# Fitting a nanobody to the strands of a BLUF domain

How can a binder's loops grip a surface of β-strands where greasy side chains lie among polar and charged ones? They must cover the hydrophobic groups without stranding the others away from water or a partner. That is the problem posed by this site on a BLUF domain-containing protein from Polynucleobacter.

Target sequence: MYQLIYVSSAVMNFARPEFMELALHTGARNVKFGITGMLVFKDGSFMQVLEGNEEIIKTLYAKIEVDPRHTLVSVIHEGEISMREYGSWAMTYFNHDTEQYDHIAYPTQVL

Starting nanobody: QVQLQESGGGLVQAGGSLRLSCTTSGFTFSDYILSWFRQAPGEEREFVGAILTFFEFTYYADSVKGRFTISRDNAKNTFYLQMNSLKTEDTAVYYCAARDLSGGLFRKAENYDYWGQGTQVTVSS

Modelled complex:
Amino acid sequence: MYQLIYVSSAVMNFARPEFMELALHTGARNVKFGITGMLVFKDGSFMQVLEGNEEIIKTLYAKIEVDPRHTLVSVIHEGEISMREYGSWAMTYFNHDTEQYDHIAYPTQVL
Amino acid sequence: QVQLQESGGGLVQAGGSLRLSCTTSGFTFSDYILSWFRQAPGEEREFVGAILTFFEFTYYADSVKGRFTISRDNAKNTFYLQMNSLKTEDTAVYYCAARDLSGGLFRKAENYDYWGQGTQVTVSS
């Protein structure tokens, strides 16, 4: 089991509709590949935690790193883990109107 | 101008609790990763845990998960390490440290620019 955490800066504004579109595509991909973790967006910055098979996570990160929707991509943690820290995939958006995170959770896959 | 100072170390019995404080000056918490490291005699500095205050995200070494908690108080420019269920192997000098969000693994001591002077924690059996 492998875990990778990165931070980055969005190139453009991600308003709520754009974030929701990202959430749908990311959720479907991660369910398919057995990836758990989270993506957080706040004030033009991303943080993402990816957990899963090492080769799958590294292959996905290589695509994420060159994605034109963000820049200044930095890995701040990576390594083997004995067990997942996240039960599913989740997306999180900081909502300035409520001063709270809006949260999109996905169902846990079959064990 | 950036300064970090640890406090709250001491002697405690195994199974006990202790809270360390790191008082900071000269920087804004949200721009930094703030971490705790520890060093036992004759050993290298070991990562304990980190907080990315902008994302309200914490990460802990496996050896302390579930026992230690990092928190912060922005008004006091202070972040904390709450240590519960202490073991004799937790005996070390504890350091707080800070770095920006630039590339590099946050568990690696060499990636930190600013360090406190350390506070001794001794856990007796």

Every structure and outcome here is predicted by a model, and none is measured. Numbering runs sequentially along each chain, without an antibody scheme. Each trial mutates the best design so far, the template, and is compared with it.

## F54Y

Is F54Y, in CDR2, favourable or unfavourable for binding? It is predicted to be strongly unfavourable. Phe54 lies against target Lys42, Asp43 and Ser45, and its backbone hydrogen-bonds to Lys42. The tyrosine variant cannot be placed reliably, perhaps because the added hydroxyl fits poorly there.

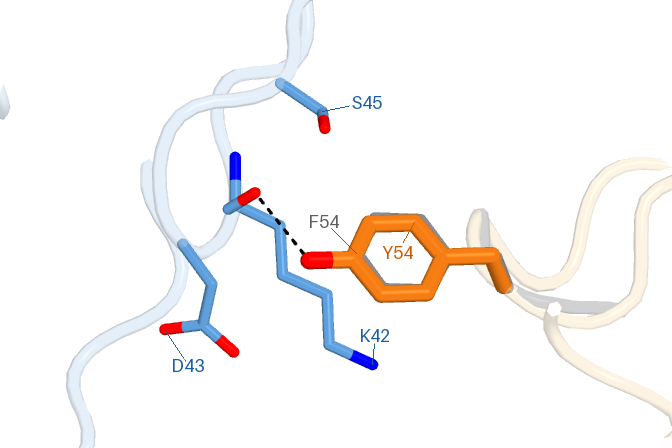
F54Y beside target Lys42, Asp43 and Ser45, with the old side chain gray, the new one orange and target residues blue. Each close-up shows one of several predicted models, with close polar atoms joined by dashes; a bond that most other predictions lack is treated as absent in the text.

## F57Y and Y59F

Does this CDR2 variant, F57Y with Y59F, lose affinity? Yes, predicted affinity falls. Phe57 covers target Ile5, Met47 and Val49, whereas Tyr57 meets Met38, Val40, Met47 and Tyr101. Phe59 keeps target Ile5 but loses Tyr59's hydrogen bonds to Gln3 and His77 and its packing against His77. New contacts, including a salt bridge from binder Glu56 to target Lys42, apparently fail to compensate.

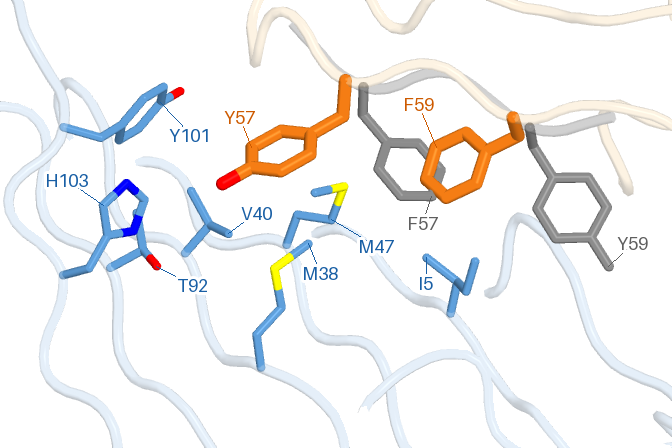
F57Y and Y59F among target Ile5, Met38, Val40, Met47 and Tyr101.

## F57V and L105M

Briefly, what do F57V and L105M do to binding? They impair it severely in the model, leaving no dependable pose. Valine may be too short for Phe57's hydrophobic patch. In CDR3, flexible methionine may fit target Val75, Ile76 and His77 less well than Leu105 does. Either could be responsible.

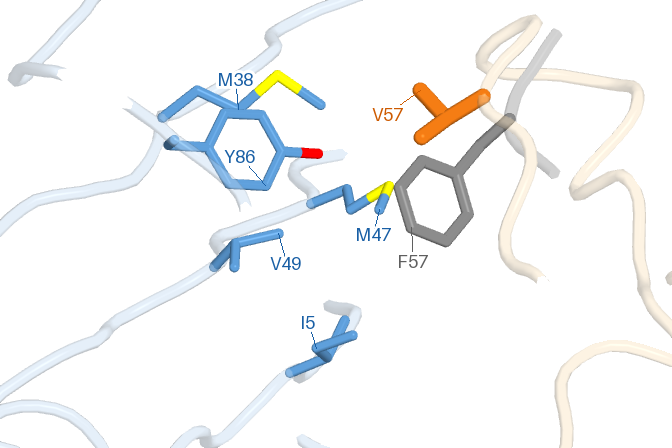
F57V near target Ile5, Met47 and Val49.

## G104I and F106M

Do G104I and F106M, in CDR3, affect binding? They seem to: predicted binding weakens greatly. Gly104 only grazes target Val75 and Ile76, while Phe106 rests on Ile76 and His77 and pairs its backbone with Ile76. The variant has no trustworthy pose, so crowding at 104 and loss of the ring remain guesses at the cause.

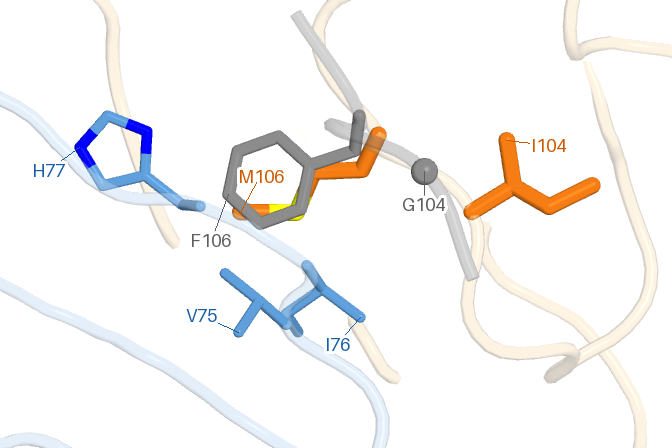
G104I and F106M beside target Val75, Ile76 and His77.

## S30D and S102N

Would you regret ordering S30D with S102N? No, predicted binding improves, and both join the template. In CDR1, neither Ser30 nor Asp30 holds a steady contact. In CDR3, Ser102 merely brushes target Ser74, whereas Asn102 packs against it and adds a backbone hydrogen bond. That may help, though neither mutation is tested alone here.

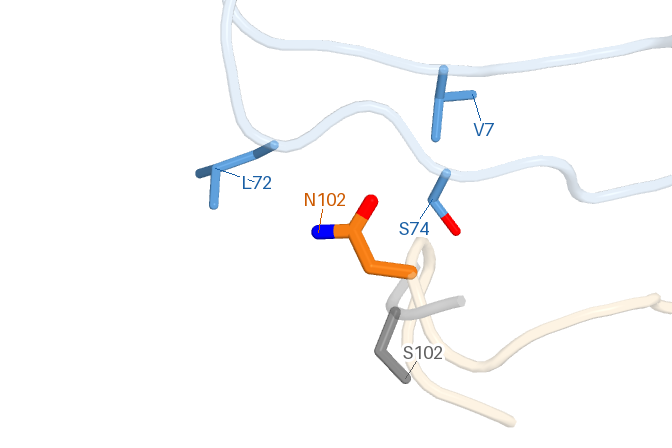
S102N near target Val7, Leu72 and Ser74.

## D100R

Is D100R favourable or unfavourable? Neither; it looks neutral in the model, so Asp100 stays. This CDR3 position makes no lasting target contact with either charge, which may explain its tolerance. Elsewhere, binder Glu56 comes to rest on target Tyr101.

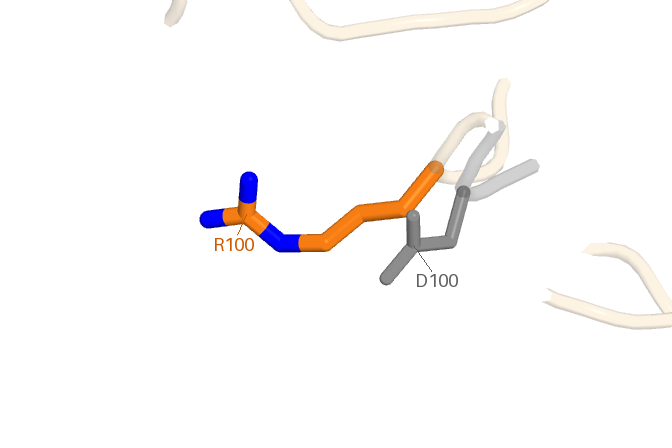
D100R, with no target residue close enough to draw.

## I33T and T53A

Does the variant with I33T and T53A lose affinity? No, it gains predicted affinity, and both mutations are kept. Ile33 in CDR1 skims target Ile76, but Thr33 has no steady contact, nor does either residue at 53 in CDR2. Binder Asn102 also stops packing against target Ser74. The contacts do not explain this gain.

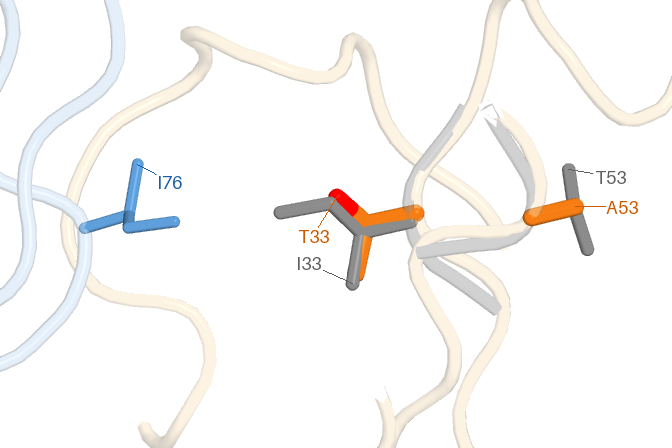
I33T and T53A with target Ile76.

## F106V

In short, what does F106V do to binding? It impairs it in the model. Val106 keeps the backbone hydrogen bond with target Ile76 but loses the ring's packing against Ile76 and His77. Among other shifts, binder Tyr59 loses its bond to target Gln3. The large side chain seems to supply something that backbone pairing cannot.

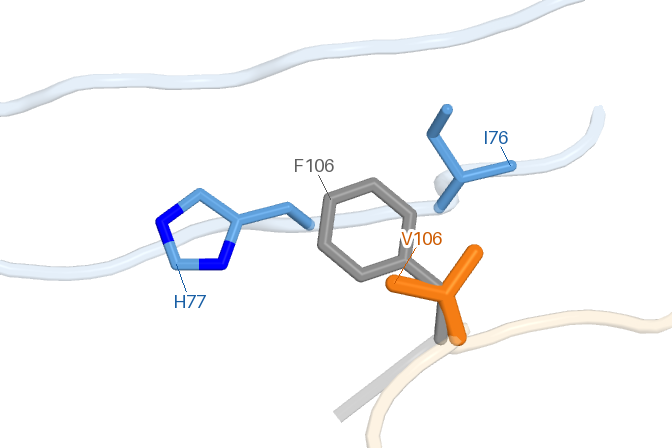
F106V beside target Ile76 and His77.

## Y59T and N102L

Do Y59T and N102L change binding? They appear to: computed binding becomes much weaker. Tyr59 hydrogen-bonds to target Gln3 and His77 and lies against Ile5 and His77, while the shorter threonine only grazes Glu85. Leu102 trades a backbone bond to target Ser74 for packing on Val7. The missing tyrosine is a plausible cause, but it is not isolated.

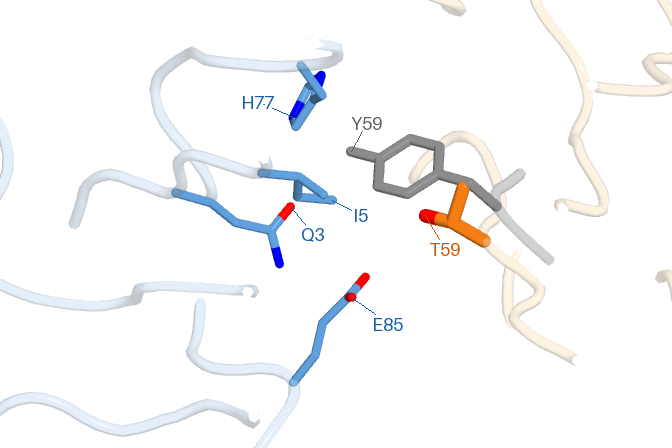
Y59T near target Gln3, Ile5, His77 and Glu85.

## F54R

Is F54R an order you would regret? No, it improves predicted binding and enters the template. Like phenylalanine, arginine lies against target Lys42. It gives up the backbone bond there but hydrogen-bonds to target Ser45 and the Asp43 backbone, while its own backbone bonds to Tyr101. A long side chain tipped with donors plausibly suits this polar patch.

Binder Asp30 now forms a salt bridge with target Lys42, though near the like-charged Asp43, and binder Tyr59 lets go of target Gln3 and Ile5.

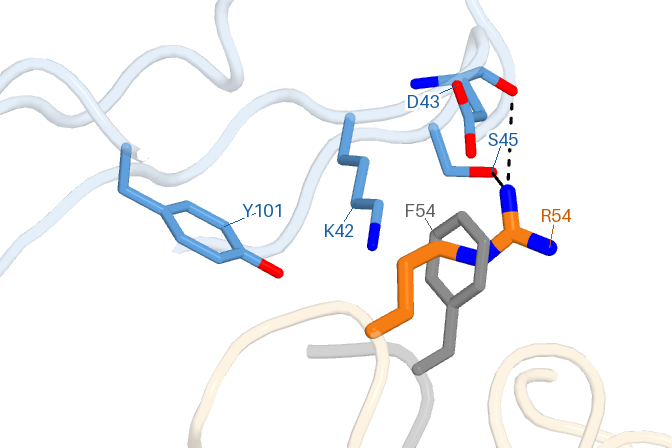
F54R among target Lys42, Asp43, Ser45 and Tyr101.

## N102G

Is N102G favourable or unfavourable? Neither; the prediction is about level, and Asn102 remains. In this template it only brushes target Val7 and Ser74. Glycine makes a backbone hydrogen bond to Ser74, suggesting that the side chain is dispensable.

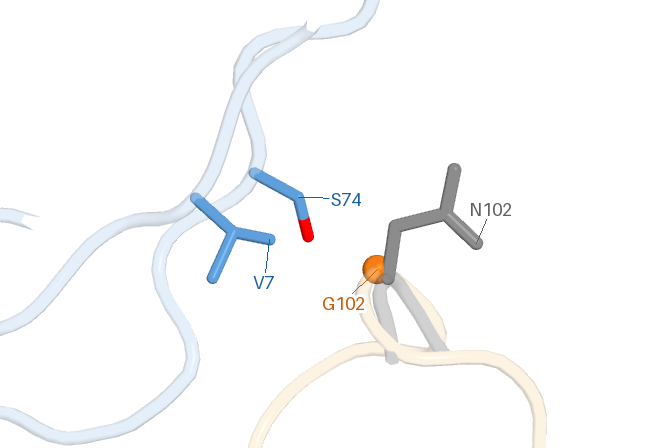
N102G near target Val7 and Ser74.

## D30E

Does the D30E variant lose affinity? No, predicted affinity is preserved, and the template keeps Asp30. The longer glutamate has the same salt bridge with target Lys42 and the same closeness to Asp43, so attraction and repulsion probably balance as before.

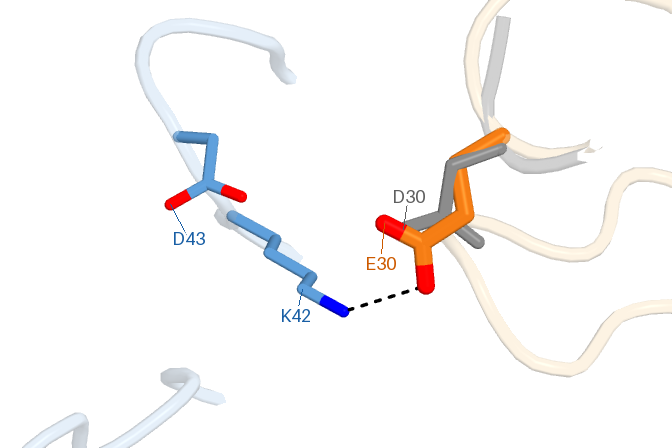
D30E beside target Lys42 and Asp43.

## R54F and G104P

Briefly, how does binding fare with R54F and G104P? It is heavily impaired in the model. Phe54 and Tyr59 recover their earlier contacts, while arginine's hydrogen bonds and the Asp30 salt bridge disappear. Pro104, like glycine, hardly touches target Val75 and Ile76. The drop exceeds the earlier gain from F54R, hinting that proline also constrains CDR3 unhelpfully.

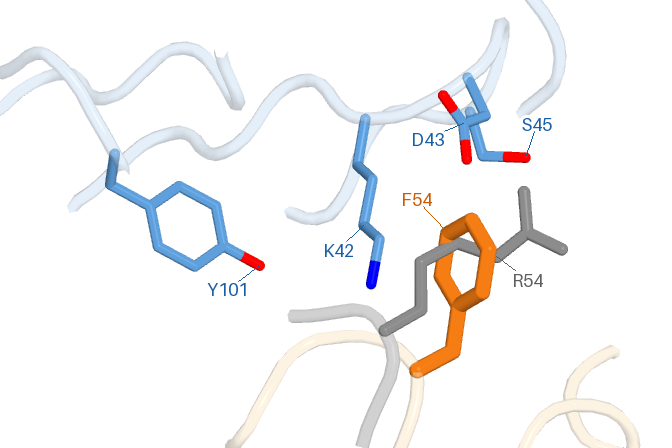
R54F among target Lys42, Asp43, Ser45 and Tyr101.

## E56Q and N102S

Do E56Q and N102S affect binding? They are not predicted to, and neither is kept. In CDR2, Gln56 rests on target Tyr101 as glutamate does, so that contact seems to need no charge. Ser102 replaces asparagine's glancing contacts with a backbone bond to target Ser74.

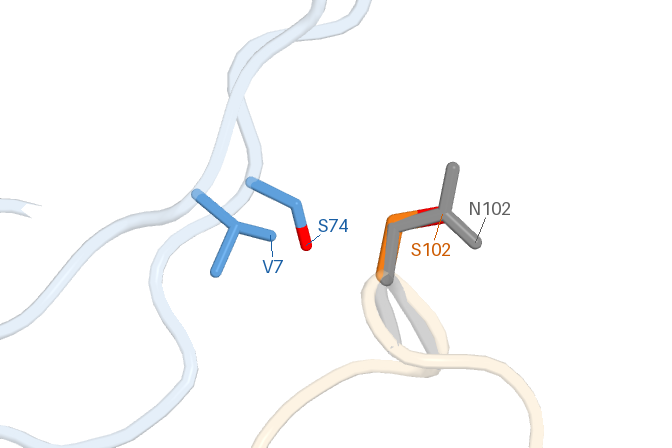
N102S near target Val7 and Ser74.

## N102Y

Would you regret ordering N102Y? Not really; modelled binding is about unchanged, and the template stands. Where asparagine scarcely reaches the target, tyrosine lies across Val7, Ser8, Ser9 and Leu72, hydrogen-bonds to Ser45 and makes a backbone bond to Ser74. The cost of displacing water may offset these added contacts.

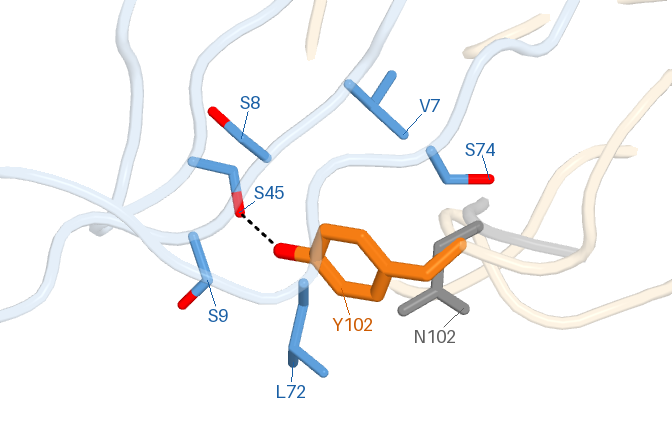
N102Y among target Val7, Ser8, Ser9, Ser45, Leu72 and Ser74.

## F55P and E56L

Are F55P and E56L, in CDR2, favourable or unfavourable? Together they are predicted to be very unfavourable, with no reliable pose. Phe55 covers target Val40, Ser45, Phe46 and Met47, and Glu56 leans on Tyr101. Proline removes the aromatic ring and could distort the loop, though leucine may share the blame.

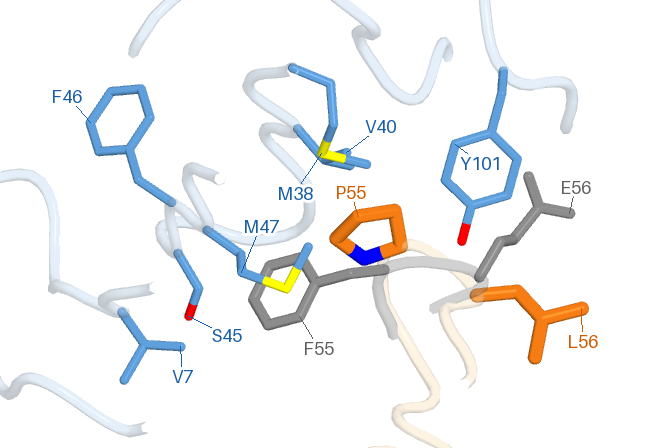
F55P and E56L laid onto the template's pose, near target Val40, Ser45, Phe46, Met47 and Tyr101.

## F55E and L105Y

Does the variant with F55E and L105Y lose affinity? Yes, the predicted loss is large, and no convincing pose emerges. Glutamate would bring a charge onto Phe55's largely hydrophobic patch, while tyrosine may be too bulky for Leu105's place against target Val75, Ile76 and His77. Their effects cannot be separated.

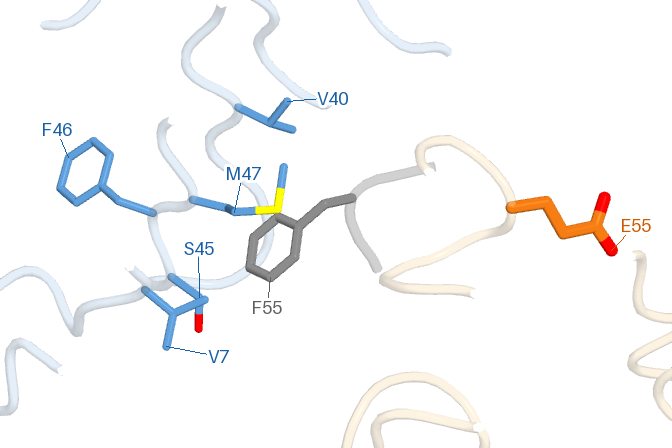
F55E laid onto the template's pose, near target Val7, Val40, Ser45, Phe46 and Met47.

## G104W

In brief, what does G104W do to binding? It is predicted to impair it. Glycine skims target Ser74, Val75 and Ile76, whereas tryptophan packs against Val75. Binder Leu105 gains a backbone bond with Val75 but loses its packing on Ile76, suggesting that the added bulk shifts the loop.

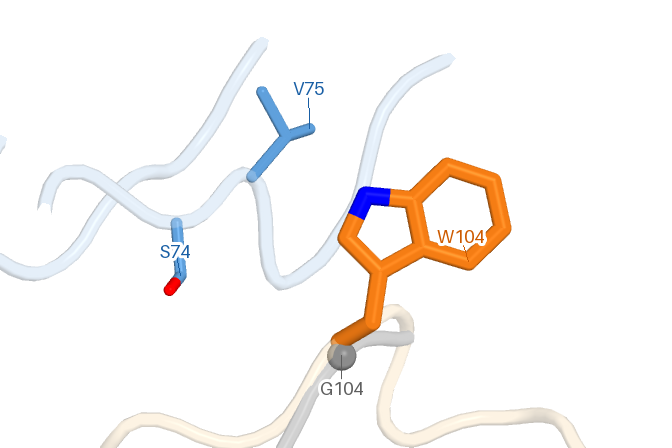
G104W beside target Ser74 and Val75.

## What this target wants from a binder

The best design is the template formed in the F54R trial. It carries S30D, I33T, T53A, F54R and S102N, and is predicted to bind far better than the start.

Final sequence: QVQLQESGGGLVQAGGSLRLSCTTSGFTFDDYTLSWFRQAPGEEREFVGAILARFEFTYYADSVKGRFTISRDNAKNTFYLQMNSLKTEDTAVYYCAARDLNGGLFRKAENYDYWGQGTQVTVSS

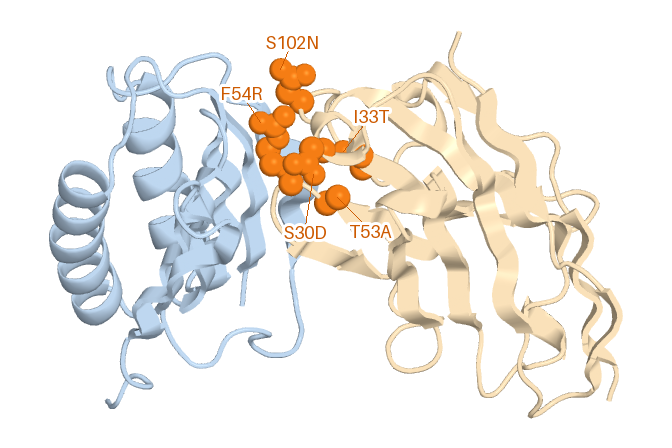
The final complex, with the target pale blue, the binder pale orange and side chains that differ from the start as orange spheres.

The predictions favour an aromatic core in CDR2, with Phe55 over target Val40, Phe46 and Met47, Phe57 over Ile5 and Met47, and Tyr59 hydrogen-bonded to His77. At binder position 54, arginine suits the polar patch of target Lys42, Asp43 and Ser45 better than phenylalanine, while tyrosine fares badly.

In CDR3 they favour Leu105 and Phe106 along the target strand from Val75 to His77, with backbone pairing to Ile76, and a glycine at binder position 104. Salt bridges complete the interface, from either acid at binder position 30 to target Lys42, and from framework Lys65, never varied, to target Glu85. Binder Thr33 and Ala53 are favoured as a pair without steady contacts.

Binder positions 100 and 102 look tolerant, and extra contacts at 102 bring no predicted reward. The mutations to avoid, several judged only in pairs, are those that shrink the aromatic residues at 55, 57, 59 or 106, put a charge at 55, or add bulk or rigidity at 104.